# Variants of a minibinder against bacterial orotate phosphoribosyltransferase

Target, bacterial orotate phosphoribosyltransferase: MQEKEILDIFKQCEAYQQGHFKLSSGLHSGFYLQCAKVLQDPVIAERLCRFLAHKMGMIKPDIVIGPAMGGIVISYEMARVLGTRSIFSERDKDGKMALRRGFVLPSGSNVLIAEDVLTTGKSIKEVLELMKDDGISVVGVACLIDRSVELVELQGIRVYSLLRLNIPVYKETDCPLCKEGIPIVKPGSRMIV

Starting minibinder: QRRNRRPLTPAENARYAALIKEAVRERLIADGYSAEFAALALSVLSEALSHIIRHGDMNLADTYEDLMGDDGDFFVADVIQEARRRRARQ

All structures and binding outcomes described here were computed rather than measured.

Design 1. Alanine was put in place of Val79, which lay in the binder's fourth helix and only grazed the target's Leu27. The variant underperformed the starting design in silico. It could not be placed reliably on the target, and so light a contact hardly explains the loss; valine may have supported the binder's own helical packing. The starting design remained the incumbent.

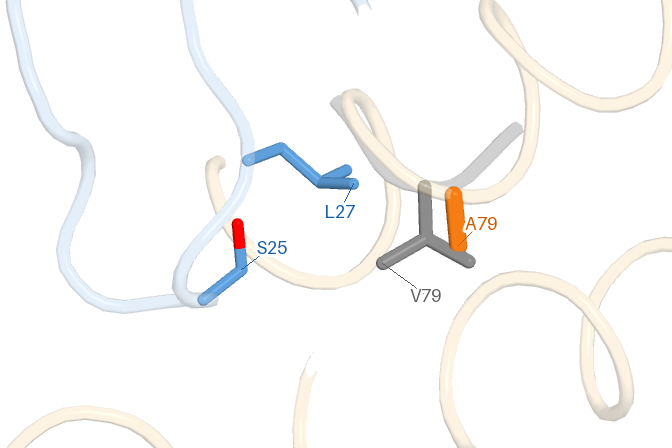
Alanine (orange) in place of Val79 (gray), overlaid on the earlier pose, with target Ser25 and Leu27 in blue. Here and below, any dashes link polar atoms that lie close in one sampled model; the discussion ignores those that don't recur across predictions.

Design 2. Glutamate was tried in place of Arg86, a fourth-helix residue whose positive charge sat close to that of the target's Lys171. Predicted binding was far stronger, and this design became the incumbent. Glu86 formed a salt bridge with Lys171, so repulsion had probably given way to attraction. Binder Glu47 and His51 also gained hydrogen bonds to target Thr173 and Glu172, respectively, while binder Phe75 lost contact with target Ser24.

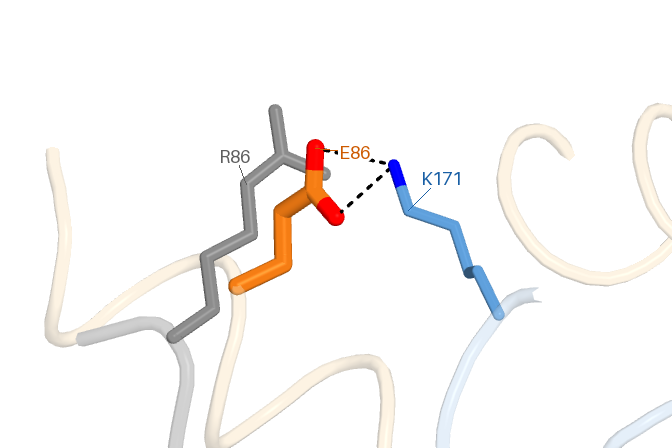
Glutamate in place of Arg86, beside target Lys171.

Design 3. Serine stood in place of Thr63, which had hydrogen-bonded from the third helix to the backbone of target Ser24. The mutation was predicted to destabilize the complex severely, and no dependable binding geometry emerged. Since serine keeps the hydroxyl, threonine's methyl group may have mattered, either for packing or for orienting that hydrogen bond.

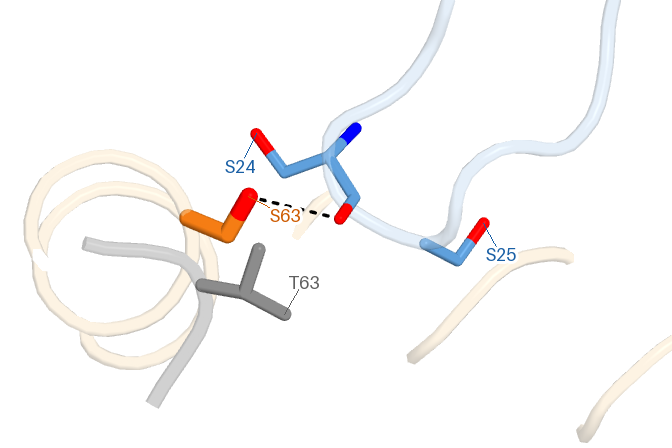
Serine in place of Thr63, with target Ser24 and Ser25.

Design 4. This design carried lysine in place of Arg2, a loop residue near the similarly charged Lys186 of the target. Predicted binding was essentially unchanged, and the incumbent stayed. Lys2 made no lasting target contact, while binder Glu82 came to rest against target Leu27. A mutation that preserved charge at the end of the chain probably had little to disturb.

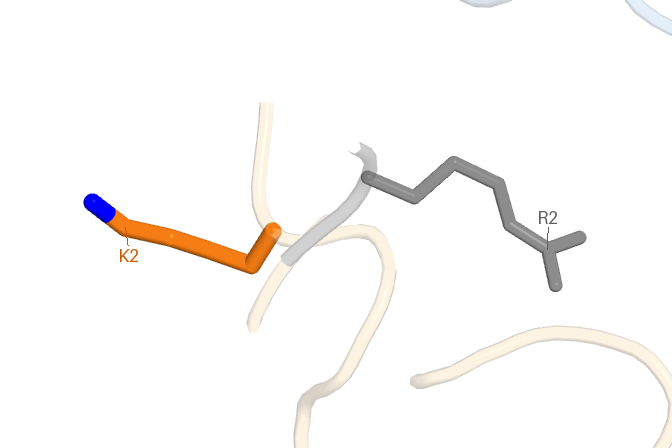
Lysine in place of Arg2, with the old binder overlaid on the new pose and no target residue near enough to draw.

Design 5. Threonine was placed in the first helix in place of Arg27, which had leaned against target Lys122 despite their shared positive charge. The predicted effect was neutral, and arginine was retained. Thr27 still touched Lys122; at target Glu172, binder His55 gained a contact and His51 lost its hydrogen bond. Any relief from repulsion was apparently small or offset elsewhere.

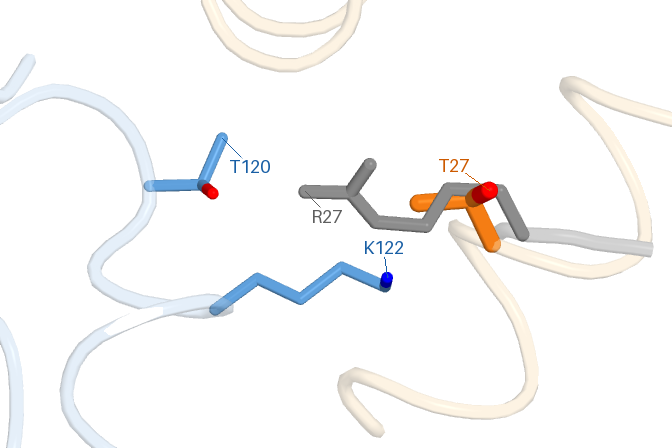
Threonine in place of Arg27, near target Thr120 and Lys122.

Design 6. The mutation was proline in place of Asp70, a loop residue that brushed the target's Met69. In silico, the design roughly matched the incumbent and did not replace it. Pro70 had no persistent partner on the target, suggesting that this position contributed little and could tolerate a more constrained backbone.

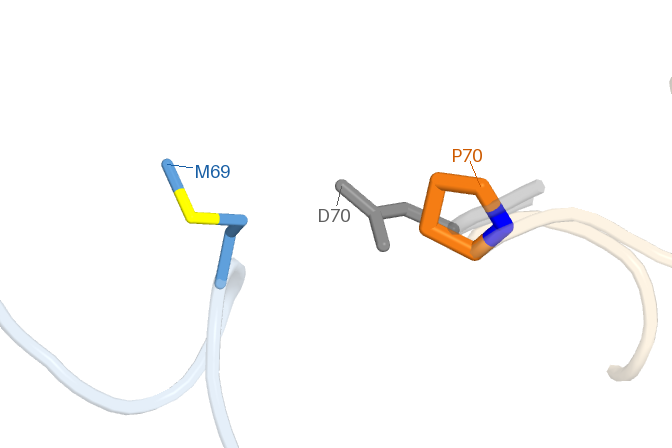
Proline in place of Asp70, with target Met69.

Design 7. Glycine was introduced in place of Asp78, a fourth-helix residue that formed a salt bridge with target Arg147 and lay against Leu23 and Val169. This design was expected to be a weaker binder than the incumbent. Gly78 only skimmed target Leu27 and Val169, and binder Asp73 switched its hydrogen bond from target Ser123 to Thr120. Removing the side chain sacrificed both charge pairing and packing, the likely cause of the decline.

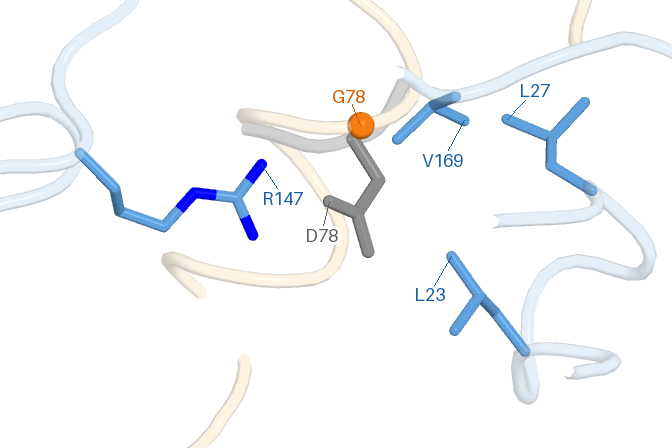
Glycine in place of Asp78, among target Leu23, Leu27, Arg147 and Val169.

Design 8. Tyrosine was tried in place of Asp57, the loop residue that made a salt bridge with target Lys22. Predicted binding was far weaker, and the variant's position on the target was uncertain. A bulky, neutral ring cannot supply the charge of a carboxylate, which plausibly anchored this loop to the lysine.

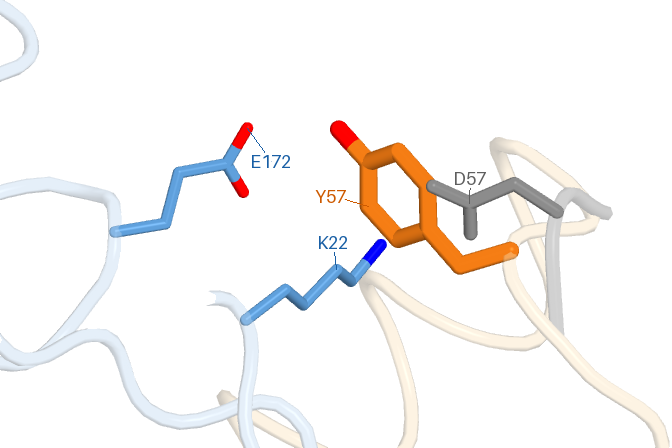
Tyrosine in place of Asp57, overlaid on the earlier pose, with target Lys22 and Glu172.

Design 9. Leucine went in place of Asp78, the fourth-helix partner of target Arg147, Leu23 and Val169. The design underperformed the incumbent by a wide margin in silico and yielded no trustworthy arrangement of the complex. Like glycine, leucine could not pair with Arg147. Its nonpolar bulk may also have crowded that charged group, which would account for the larger penalty.

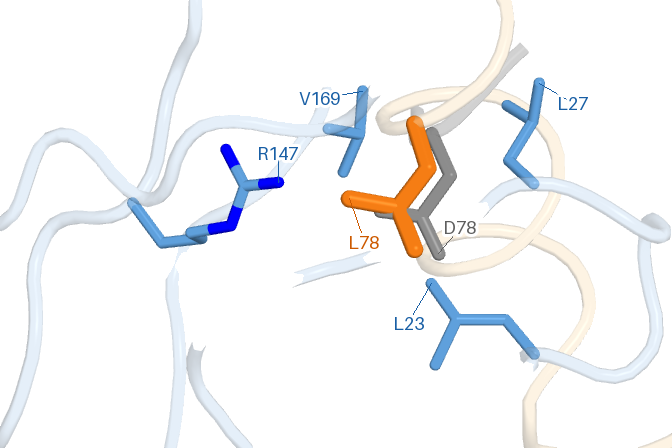
Leucine in place of Asp78, with target Leu23, Leu27, Arg147 and Val169.

Design 10. This design had leucine in place of Asp57, removing the loop carboxylate that paired with target Lys22. The predicted effect was strongly negative, and new contacts could not be assigned with confidence. With aromatic and aliphatic replacements faring alike, the missing charge was the simplest explanation, although aspartate may also have shaped the loop.

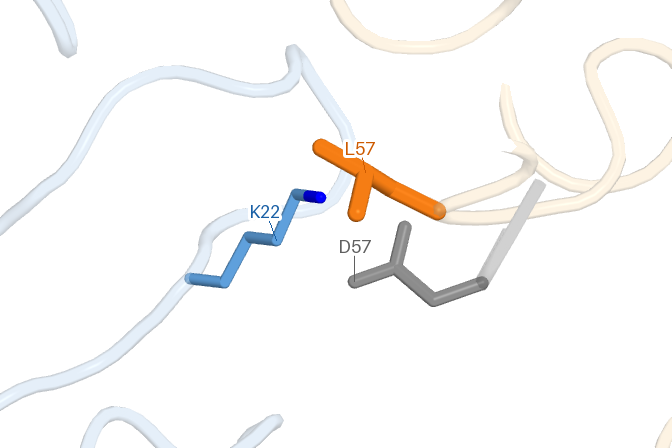
Leucine in place of Asp57, overlaid on the earlier pose beside target Lys22.

Design 11. Arginine was put in place of Gln81 in the fourth helix. The glutamine had touched target Val149 and hydrogen-bonded to Arg147, Asn166 and the backbone of Ile167. Predicted binding stayed about level, so the incumbent held. Arg81 kept the bonds to Asn166 and Ile167 and lay along Val149, Ile167, Pro168 and Val169, but brought positive charge near Arg147. Repulsion may have cancelled the benefit of broader packing.

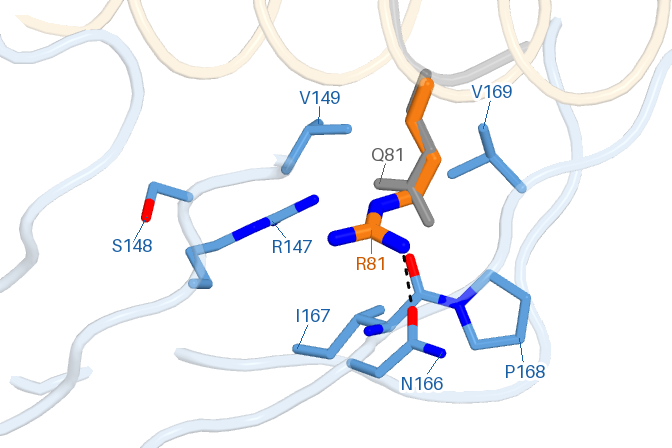
Arginine in place of Gln81, with target Arg147 through Val149 and Asn166 through Val169.

Design 12. Glutamine stood in place of Phe74, whose ring had reached from the fourth helix to target Val117 and Thr119. The design outperformed the incumbent in silico and succeeded it, carrying Glu86 forward. Gln74 retained contact with Thr119 and both touched and hydrogen-bonded to target Arg147. A polar amide probably suited this arginine's surroundings better than a ring, even though some contacts elsewhere lapsed, including that of binder Asp78 with target Leu23.

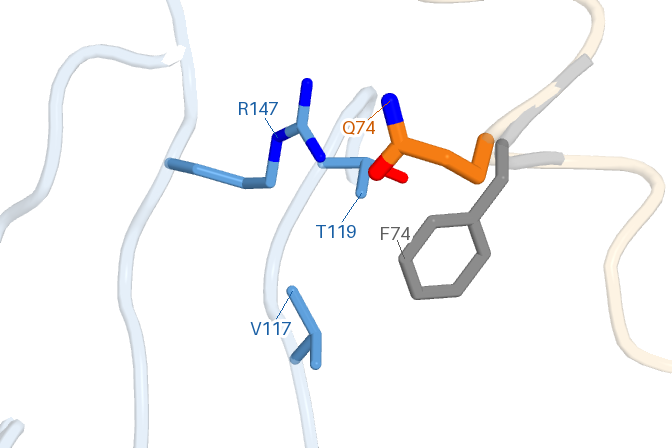
Glutamine in place of Phe74, among target Val117, Thr119 and Arg147.

Design 13. Asparagine was introduced in place of His51, a second-helix residue that rested against target Glu172 and hydrogen-bonded to it. The mutation was predicted to destabilize the complex. Asn51 preserved the hydrogen bond but not the packing, suggesting that the ring's surface mattered. New interactions elsewhere, including a salt bridge from binder Arg54 to Glu172, apparently did not compensate.

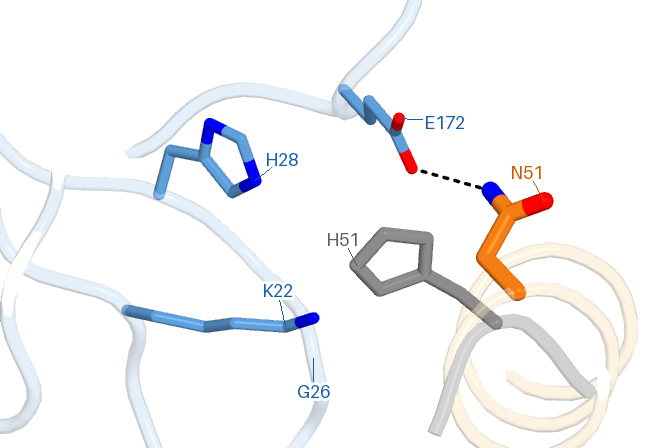
Asparagine in place of His51, with target Lys22, Gly26, His28 and Glu172.

Design 14. The mutation was valine in place of Glu82, a fourth-helix residue that lay against target Tyr170 and Lys171, close to the negative charge of Asp174. The predicted effect was positive, and the design became the incumbent. Val82 kept the packing and extended it to target Leu27 and Val169. Binder Ala48 also reached Leu27, and binder Gln81 hydrogen-bonded to the backbone of Val169. A better nonpolar fit and reduced repulsion may both have contributed.

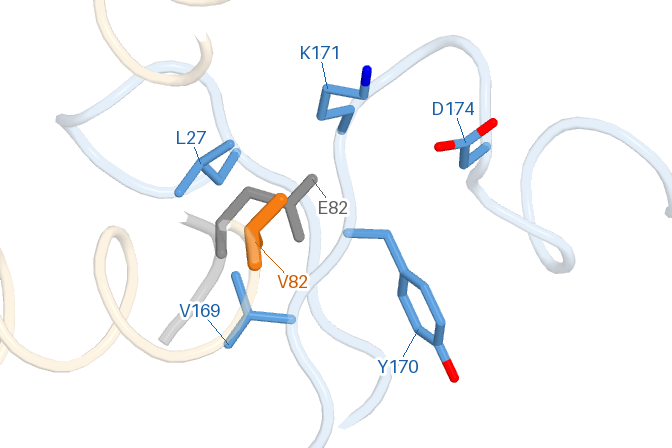
Valine in place of Glu82, with target Leu27, Val169, Tyr170, Lys171 and Asp174.

Design 15. Serine was tried in place of Phe75, a fourth-helix residue whose ring rested on target Ser25. Predicted binding was weaker than the incumbent's. Ser75 made only glancing contact with target Ser24 and Ser25, and among other shifts, binder Asp66 lost its hydrogen bond to Ser24. The small side chain probably left this target loop poorly supported.

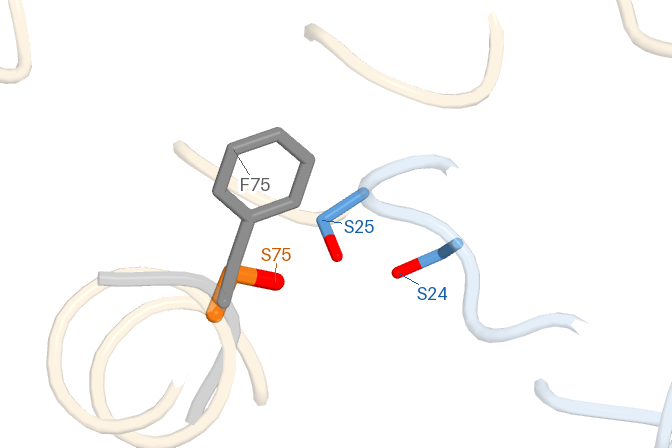
Serine in place of Phe75, beside target Ser24 and Ser25.

The best design overall was design 14, which combined Glu86, Gln74 and Val82. It had a confidently modelled interface and was expected to be a far stronger binder than the starting design.

Final minibinder: QRRNRRPLTPAENARYAALIKEAVRERLIADGYSAEFAALALSVLSEALSHIIRHGDMNLADTYEDLMGDDGDQFVADVIQVARRERARQ

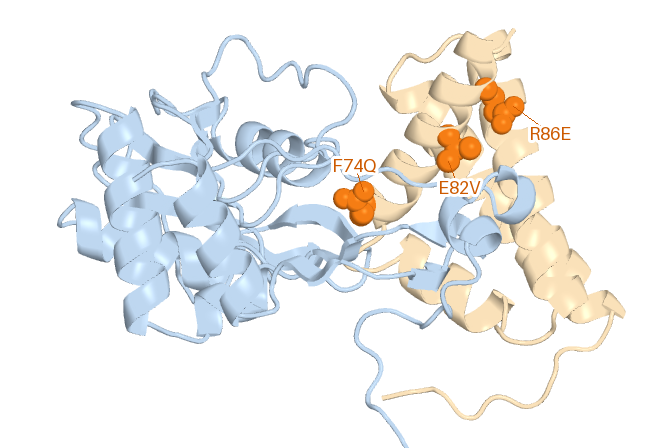
The whole final complex, with the target in pale blue, the binder in pale orange and the mutated side chains Gln74, Val82 and Glu86 as orange spheres.

The predictions favored a fourth helix matched to the target's local chemistry. An acid at binder position 86, facing target Lys171, gave the largest gain. Target Arg147 was best served by aspartate at position 78 and a neutral hydrogen-bonding side chain at 74, while the patch formed by target Leu27, Val169 and Tyr170 suited a compact nonpolar residue at 82. Along the target's Lys22 to Ser25 stretch, the predictions favored the binder's acidic Asp57, branched Thr63 and aromatic Phe75, and beside target Glu172 they favored the ring of His51.

They disfavored positive charge at binder position 86, removal of the carboxylate at 57 or 78, and smaller side chains at 51, 63, 75 or 79, even where hydrogen-bonding ability was preserved. Binder positions 2, 27, 70 and 81 tolerated the mutations tried, with no clear predicted benefit.